Side-chain choices for a minibinder against a Flavobacterium NlpE-domain protein

How can a small helical protein cover exposed aromatic rings while also satisfying the charges and backbone groups around them? That is the problem posed by this site on an NlpE N-terminal domain-containing protein from Flavobacterium, where strands bearing phenylalanines and valines lie among lysines, glutamates and loop tyrosines.

Target sequence: MKKIILFLLLSVSLYAQEQVFNVQRYCIDEQPFRQGECNVAGNEYSFVFLDTQKHTVVFFLTATKMKYKIVESGVFAPDRNYTFYILENEKGQVTMRINKQHTKIEFMYPNTHIYLTVGKSTKAVHYE

Starting 84-residue binder: SEPPVTEEQLERIREELEEILKDDPDLLKKASRAMVEVLKQDPNATLQDVKAAILQVFTDEDDEASDRAVKRIMDFFQREKRKQ

Co-folded model of the target and the binder:
């Protein structure tokens, strides 16, 4: 019993260190506080890499790579079904949130929101 | 719902990586190894899974040449997706 519980906890920890979310559909809303309409949408293979030990998020959207440092995270108070991450790079801050089901990721920039439908989350492949 | 990547697709990916990364043999090695490892872990890996494995290598890269390589890799995989 105790050995089985420890093994499961170790497996969860290794899995949670770095995750990749495969984006199946994206929706870019450039007027998020007025209508909430997708100005640009598509299904080009895109990805979110989340590494809670390195405190990084790397977002590949179509042909663009955006890298951020995680400066804060926690339960999203307005909707507790989400975990939020405050992300920062040289261009400023963005709030990212991920739902508990790991089916939706949202990036909330000051004047642009990006809504992602994501597939299964997997451990990122490492080699050394 | 997506099909497993085919051997023909893997060959085209390998050829394209060799061309895109010809001036950076260390990145080419890392990307090629990432592709092999994801297929070992999941024989039913999809084209998207292979792309993710390759791009993971670039999450630690910050230079302009690597950003150009990423753009070319992402454009290549979009073309491969359209063939499906």

All structures and outcomes here are computed predictions, and experiments might show something different. Each candidate is made by mutating the incumbent, the best binder so far, and is then compared with it.

1. What happens on changing lysine 81 to valine? In helix 4, this lysine hydrogen-bonds to the side chain and backbone of target Asn43 and rests against target Tyr45. The mutation is predicted to impair binding, so the starting design stays. Valine keeps the Tyr45 contact but makes neither hydrogen bond, and binder Gln48 and Asp49 each lose one too. A long side chain with a polar tip probably suits this target loop better.

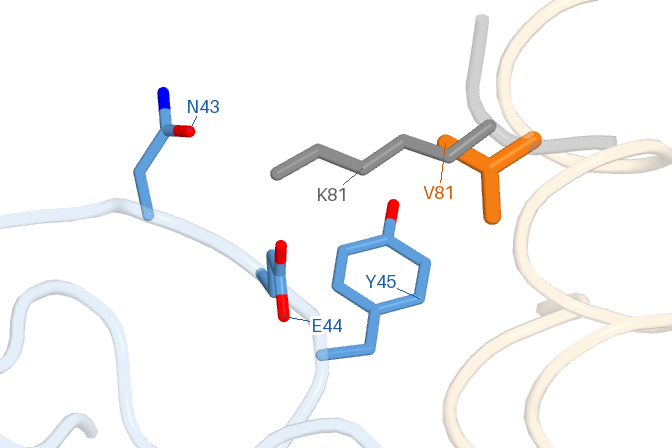
Lysine 81 to valine, with the old side chain in gray, the new one in orange, and target Asn43, Glu44 and Tyr45 in blue. Each close-up shows one of several predicted models, with close polar atoms joined by dashes; the text goes by what most predictions agree on, which may be fewer bonds.

2. How does the binder fare with lysine 29 to methionine, glutamine 56 to isoleucine, aspartate 60 to tyrosine and lysine 71 to methionine? Gln56 hydrogen-bonds to target Glu18 and touches target Phe49 and Ala124, while Asp60 forms a salt bridge with target Lys54. Lys71 grazes target Ala63, and Lys29 has no regular partner. This candidate ranks far lower and is dropped. It cannot be placed reliably on the target. Removing two polar interactions may contribute, but the four effects cannot be separated.

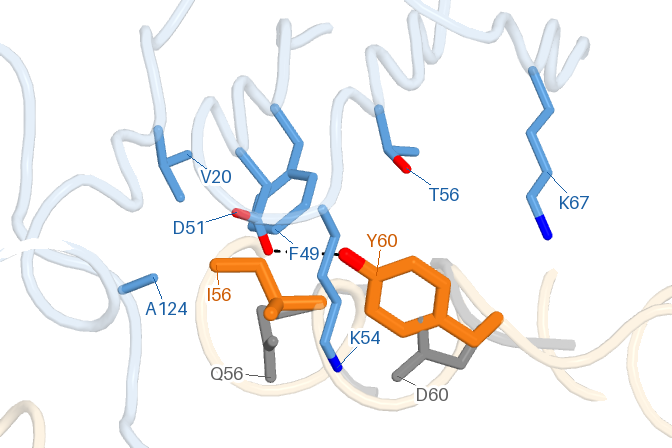
Glutamine 56 to isoleucine and aspartate 60 to tyrosine, with target Phe49, Lys54 and Ala124.

3. What follows from alanine 52 to leucine, glutamate 61 to arginine, lysine 71 to isoleucine and glutamine 84 to asparagine? Ala52 sits against target Phe47, and the Glu61 backbone hydrogen-bonds to target Lys65. Lys71 and Gln84 just reach target Ala63 and Tyr45, respectively. The modelled interface deteriorates, and the incumbent stays. The binder shifts: Leu52 meets target Val20, Phe21, Asn22 and Thr122, while Ile71 meets target Tyr45 and Ala63. Arg61 keeps the backbone bond, but binder Glu2 and Leu47 leave target Tyr45. The new hydrophobic side chains may favor a placement that sacrifices existing contacts.

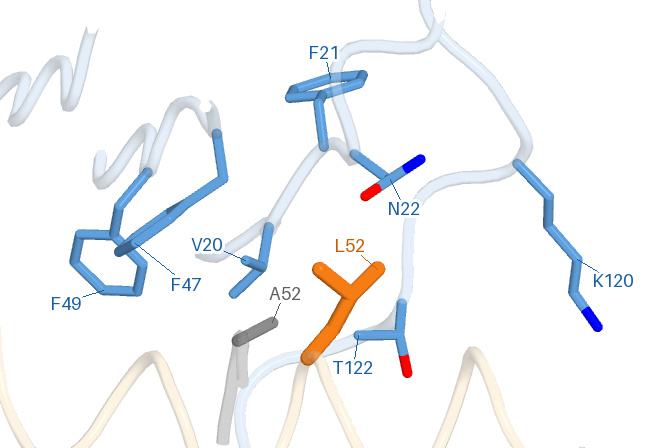
Alanine 52 to leucine, with target Val20, Phe21, Asn22, Phe47 and Thr122.

4. Does changing aspartate 24 to leucine matter? This loop residue has no lasting contact with the target. The mutation is predicted to improve binding, and the candidate becomes the incumbent. Leu24 has no target partner either, so direct contacts do not explain the gain. An effect on the binder's own loop is one possibility.

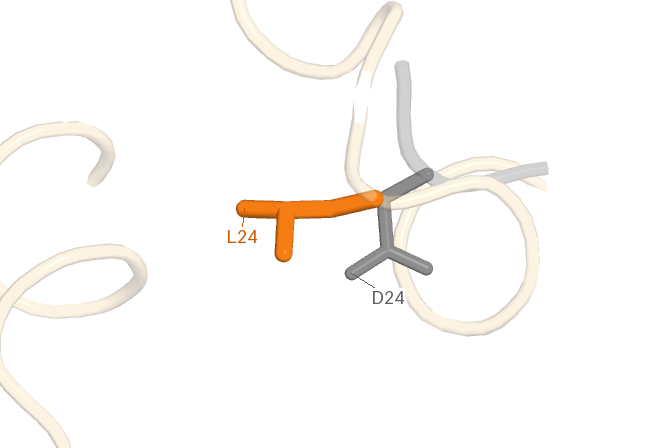
Aspartate 24 to leucine, with no target residue near enough to be drawn.

5. What comes of lysine 29 to threonine, threonine 59 to leucine, valine 70 to methionine and aspartate 75 to leucine? Thr59, at the end of helix 3, lies against target Phe49, Val58 and Phe60, and its backbone hydrogen-bonds to target Lys67. Val70 also touches target Phe60, Asp75 skims target Ala63, and Lys29 has no partner. The candidate is expected to be a much weaker binder and is set aside. No dependable bound arrangement emerges. Larger side chains at 59 and 70 might crowd the target's Phe60, although neither mutation is tested alone.

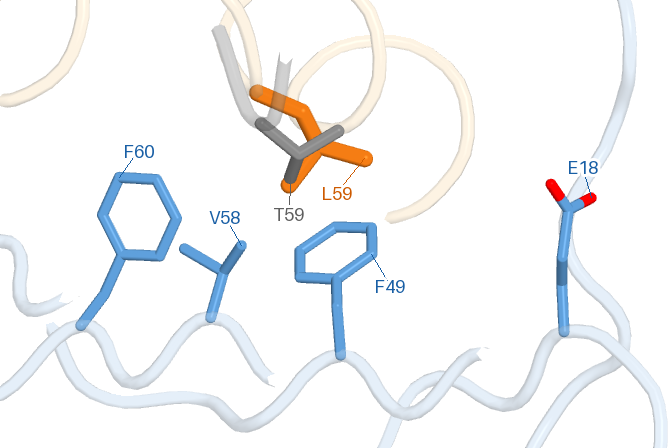
Threonine 59 to leucine, with target Glu18, Phe49, Val58 and Phe60.

6. What is the effect of leucine 55 to valine, aspartate 60 to glutamate, glutamate 61 to arginine and aspartate 62 to serine? Leu55, in helix 3, contacts target Phe47 and Phe60. In the following loop, Asp60 and Asp62 form salt bridges with target Lys54 and Lys67, and the Glu61 backbone bonds to target Lys65. The set is predicted to be very harmful and is not kept. Glu60 and Arg61 preserve their interactions, but Ser62 loses the salt bridge and Val55 trades target Phe47 for Phe49. Binder Glu2 and Leu47 also leave target Tyr45. Shorter reach at 55 and the missing charge at 62 are both plausible causes.

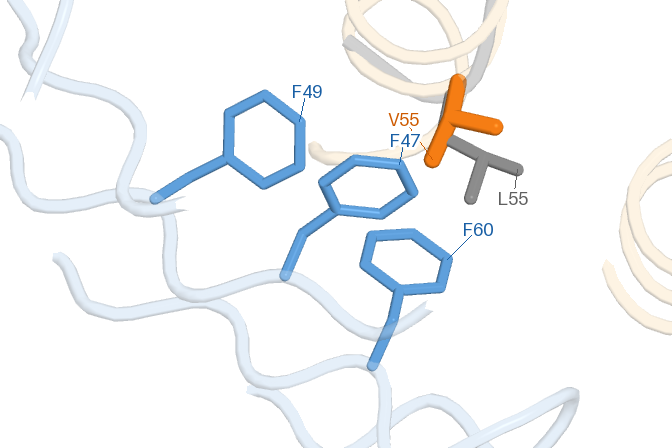
Leucine 55 to valine, with target Phe47, Phe49 and Phe60.

7. How do lysine 29 to leucine, glutamine 41 to valine, leucine 55 to isoleucine and glutamine 78 to alanine work together? The first two positions have no steady partners, Leu55 lies on target Phe47 and Phe60, and Gln78 touches target Glu44. The modelled interface deteriorates sharply, leaving the incumbent in place. Ile55 contacts target Phe49 and Phe60, as valine did, and Ala78 loses its partner. Branching close to the backbone may fit position 55 poorly, though the other mutations could share the blame.

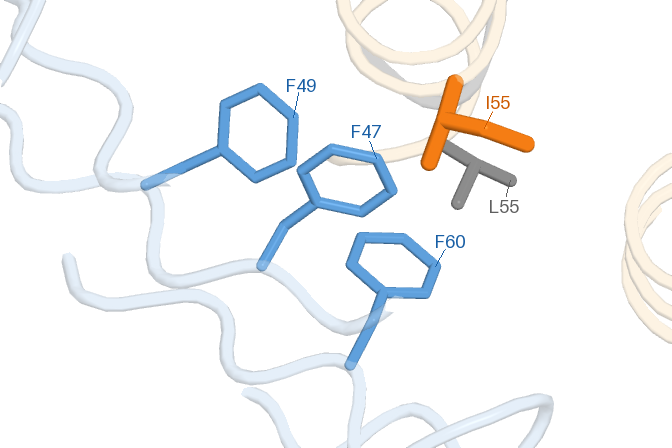
Leucine 55 to isoleucine, with target Phe47, Phe49 and Phe60.

8. What about glutamate 2 to methionine on its own? Near the binder's N terminus, this glutamate both hydrogen-bonds to target Tyr45 and leans against it. The candidate ranks lower and is discarded. Methionine still touches the tyrosine but makes no hydrogen bond, and binder Asp49 loses its bond to target Asn22. This suggests that the tyrosine is better served when a polar partner accompanies the packing.

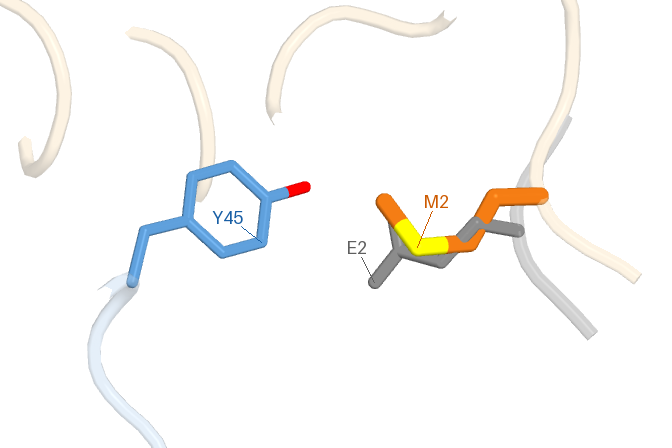
Glutamate 2 to methionine, with target Tyr45.

9. What does threonine 59 to tryptophan do? The threonine nestles among target Phe49, Val58 and Phe60, with its backbone bonded to target Lys67. This single mutation is predicted to impair binding severely, so threonine stays. The resulting complex is too uncertain for contacts to be assigned. The likeliest reading is that the bulky indole does not fit, however attractive the aromatic surroundings look.

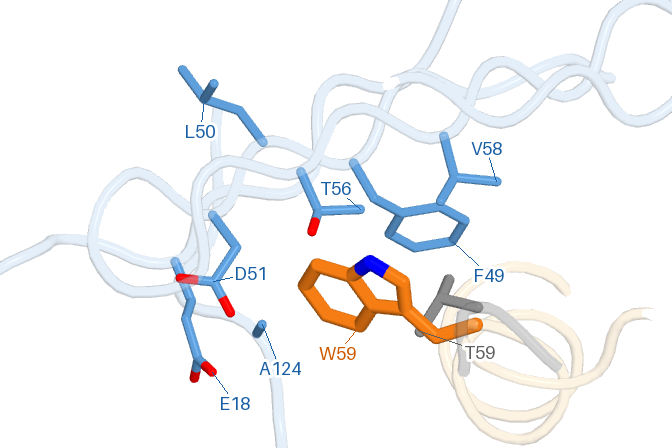
Threonine 59 to tryptophan, with target residues including Glu18, Phe49 and Val58.

10. Where do lysine 51 to valine, glutamine 56 to tryptophan, phenylalanine 58 to aspartate and lysine 81 to leucine lead? Lys51 touches target Tyr45 and Phe47 and bonds to the Tyr45 backbone. Gln56 bonds to target Glu18, the Phe58 backbone to target Lys65, and Lys81 to target Asn43. A weaker binder is expected, and the incumbent holds. Trp56 lies against target Val20, Phe49 and Ala124 and bonds to the target's Val125 backbone, while Asp58 adds a salt bridge to target Lys65. However, the original hydrogen bonds from 51, 56 and 81 vanish, and binder Thr59 and Met74 leave target Phe60. Those losses apparently outweigh the gains.

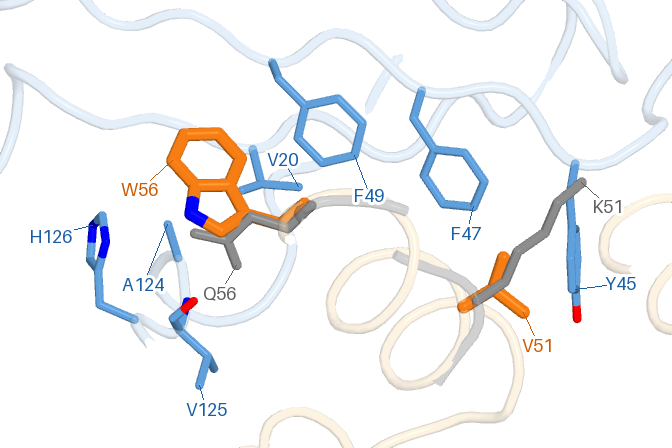
Glutamine 56 to tryptophan and lysine 51 to valine, with target Val20, Tyr45, Phe47, Phe49 and Val125.

11. What results from alanine 34 to threonine, leucine 55 to glycine, aspartate 60 to asparagine and valine 70 to isoleucine? Ala34 has no regular partner in the incumbent. Leu55 touches target Phe47 and Phe60, Asp60 pairs with target Lys54, and Val70 meets target Phe60. The combination is predicted to be harmful and is dropped. Ile70 keeps its contact, but Thr34, Gly55 and Asn60 only brush the target, and binder Glu2 and Leu47 leave target Tyr45. Uncovering the aromatic rings and neutralizing a salt bridge could each be costly.

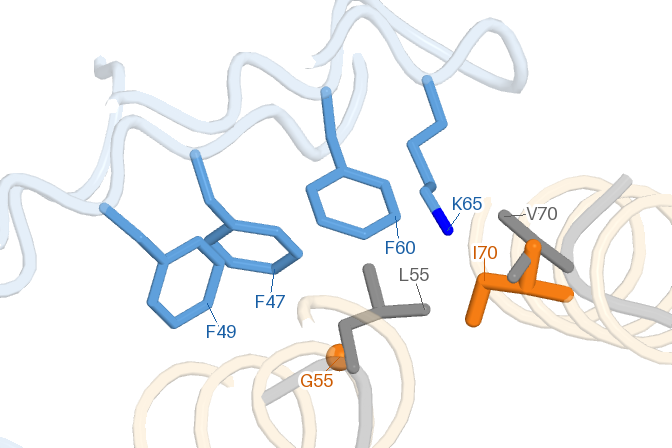
Leucine 55 to glycine and valine 70 to isoleucine, with target Phe47, Phe49, Phe60 and Lys65.

12. How does a candidate with proline 3 to lysine, leucine 24 to aspartate, lysine 40 to serine and threonine 59 to valine compare? Only Thr59 steadily engages the target, at its Phe49, Val58, Phe60 and Lys67. The candidate ranks far below the incumbent, which stays. Val59 retains target Phe49 and the backbone bond to target Lys67 but loses the other two contacts, despite being close to threonine in size. That may matter, but this set also undoes the helpful mutation at 24, so valine cannot take all the blame.

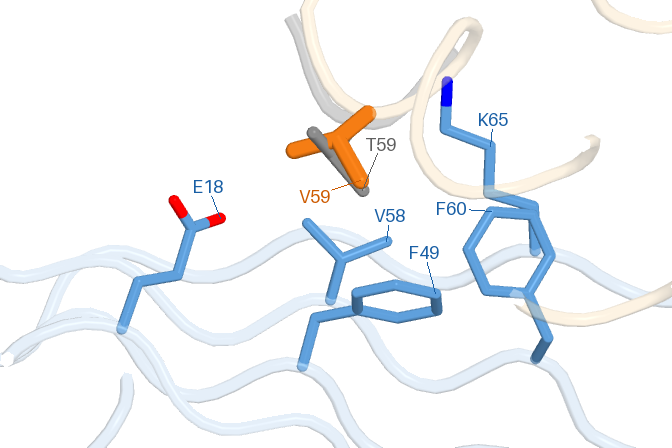
Threonine 59 to valine, with target Phe49, Val58, Phe60 and Lys65.

13. What happens with arginine 33 to lysine, glutamate 37 to isoleucine, glutamine 48 to tyrosine and leucine 55 to tyrosine? The first two lack stable contacts in the incumbent. Gln48 touches target Asn22, Tyr45 and Phe47 and bonds to the target's Val23 backbone, while Leu55 meets target Phe47 and Phe60. The mutations are predicted to impair binding greatly, and none is kept. Both tyrosines preserve the old contacts, Tyr55 adds target Phe49, and Ile37 reaches target Val125 and Tyr127. These local contacts do not explain the drop. Binder Glu2 and Leu47 do lose target Tyr45, so accommodating the larger rings may carry a cost elsewhere.

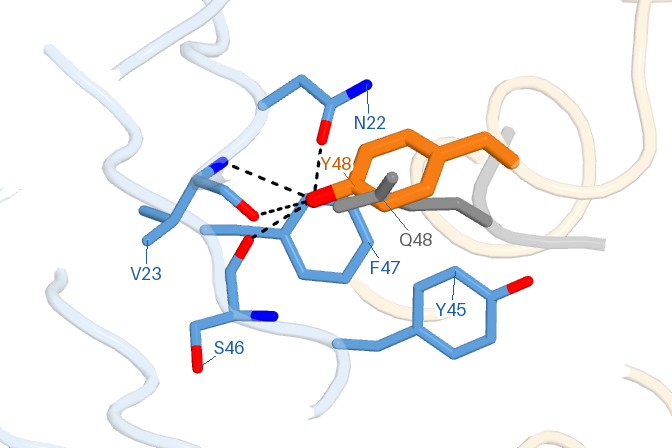
Glutamine 48 to tyrosine, with target Asn22, Val23, Tyr45 and Phe47.

14. What follows from lysine 29 to arginine, alanine 34 to isoleucine, alanine 52 to glutamate and methionine 74 to aspartate? Lys29 and Ala34, in helix 2, have no steady partners. Ala52 touches target Phe47, and Met74, in helix 4, lies against target Phe60, Thr62 and Ala63. The modelled interface improves, and all four mutations pass into the new incumbent. Ile34 reaches target Tyr127, while Glu52 contacts target Val20 and Phe47 and hydrogen-bonds to target Ser121. Asp74 gives up the phenylalanine but keeps its other partners and bonds to the target's Ala63 backbone. Arg29 remains unengaged. The added packing and hydrogen bonds plausibly help, though their shares are unknown.

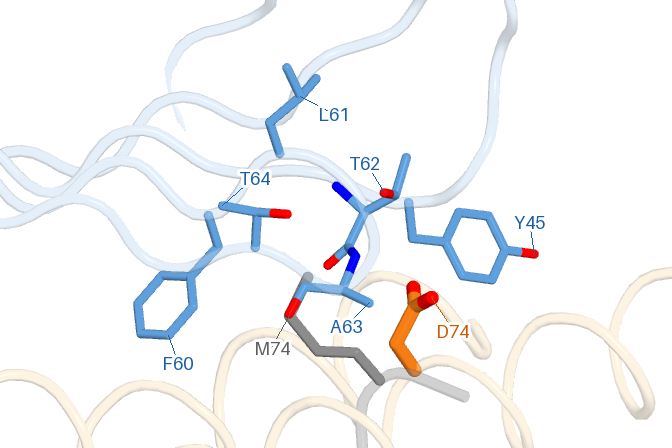
Methionine 74 to aspartate, with target Phe60, Thr62 and Ala63.

15. What is the effect of aspartate 74 to leucine? The aspartate touches target Thr62 and Ala63 and hydrogen-bonds to the latter's backbone. The candidate is expected to be a far weaker binder, so Asp74 remains. Leucine contacts target Ala63 and Thr64 without that bond, and binder Asp42 and Gln48 lose polar interactions with target Lys123 and Val23, respectively. Because leucine resembles aspartate in shape, this single mutation suggests that a hydrogen-bond acceptor is valuable beside this target loop.

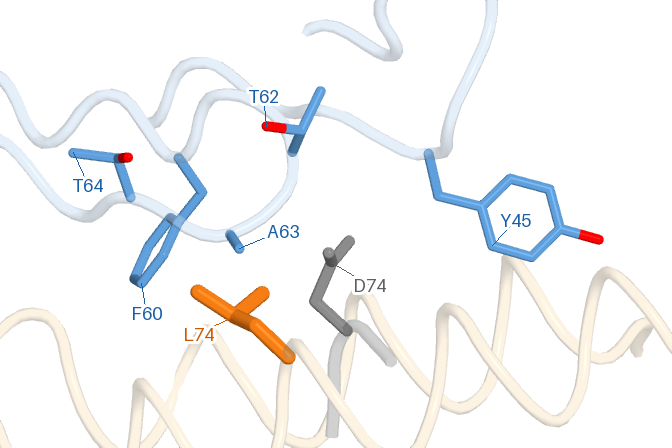
Aspartate 74 to leucine, with target Thr62, Ala63 and Thr64.

16. How does the binder respond to glutamate 11 to lysine? This helix 1 residue makes no sustained contact with the target. The mutation is predicted to be harmless but brings no clear gain, so it is not carried forward. Lysine finds no target partner either, which probably explains why reversing the charge matters so little.

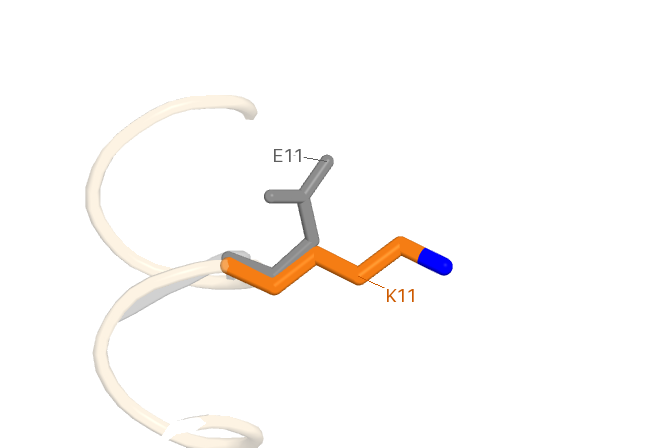
Glutamate 11 to lysine, with no target residue near enough to be drawn.

17. What does glutamate 61 to lysine do? This loop residue hydrogen-bonds through its backbone to target Lys65. The candidate ranks about level with the incumbent, which is retained. Lys61 makes the same bond, as arginine did in candidates 3 and 6. An interaction made by the main chain can apparently tolerate either charge on the side chain.

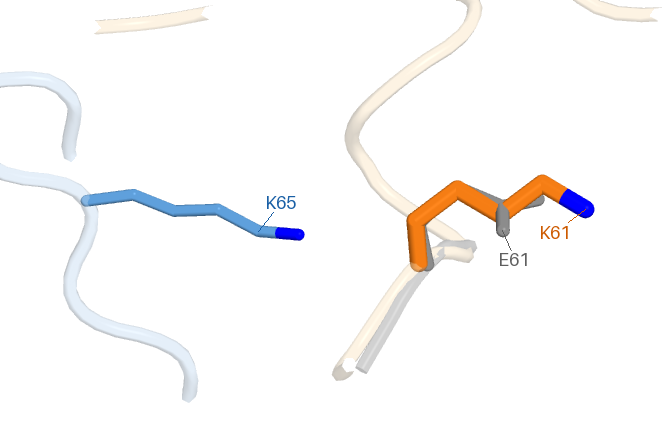
Glutamate 61 to lysine, with target Lys65.

18. What comes of glutamine 41 to lysine? The glutamine, in helix 2, has no regular partner on the target. Predicted binding is essentially unchanged, and the incumbent stays. Lysine only grazes target Ala124, presumably too lightly to make a difference.

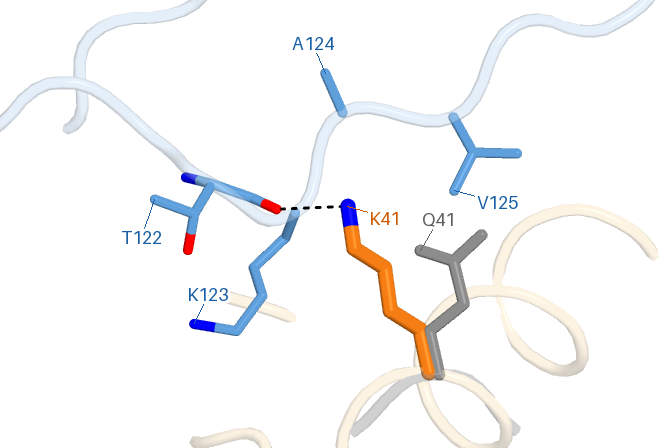
Glutamine 41 to lysine, with target Thr122, Lys123, Ala124 and Val125.

The best design overall is candidate 14, which ranks far higher than the start and has a confidently predicted interface. It carries aspartate 24 to leucine, lysine 29 to arginine, alanine 34 to isoleucine, alanine 52 to glutamate and methionine 74 to aspartate.

Its sequence: SEPPVTEEQLERIREELEEILKDLPDLLRKASRIMVEVLKQDPNATLQDVKEAILQVFTDEDDEASDRAVKRIDDFFQREKRKQ

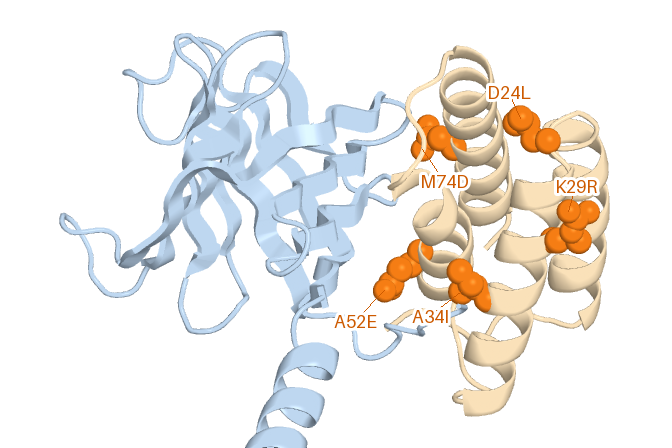
The whole final complex, with the target in pale blue, the binder in pale orange, and side chains that differ from the start as orange spheres.

What, then, does this target want from a binder? At the center, the predictions favor modestly sized side chains over the target's Phe47, Phe49 and Phe60, supplied by binder Leu55 and Thr59 with support from Val70. Every candidate that alters 55 or 59 ranks lower, although only tryptophan at 59 is tested alone.

Around that center, the predictions favor side chains that both pack and hydrogen-bond. Single mutations support binder Asp74 at the target's Ala63 backbone, Lys81 at target Asn43 and Glu2 at target Tyr45. Grouped mutations give less certain support for binder Gln48, Lys51 and Glu52 along helix 3, for Ile34 against target Tyr127, and for acidic residues at 60 and 62 facing target Lys54 and Lys67. Leucine is also favored at binder position 24, for reasons the contacts leave open, while positions 11, 41 and 61 tolerate lysine.

The changes to avoid, according to the predictions, are adding bulk at 59, departing from leucine at 55, and replacing the hydrogen-bonding side chains at 2, 74 and 81 with purely hydrophobic ones.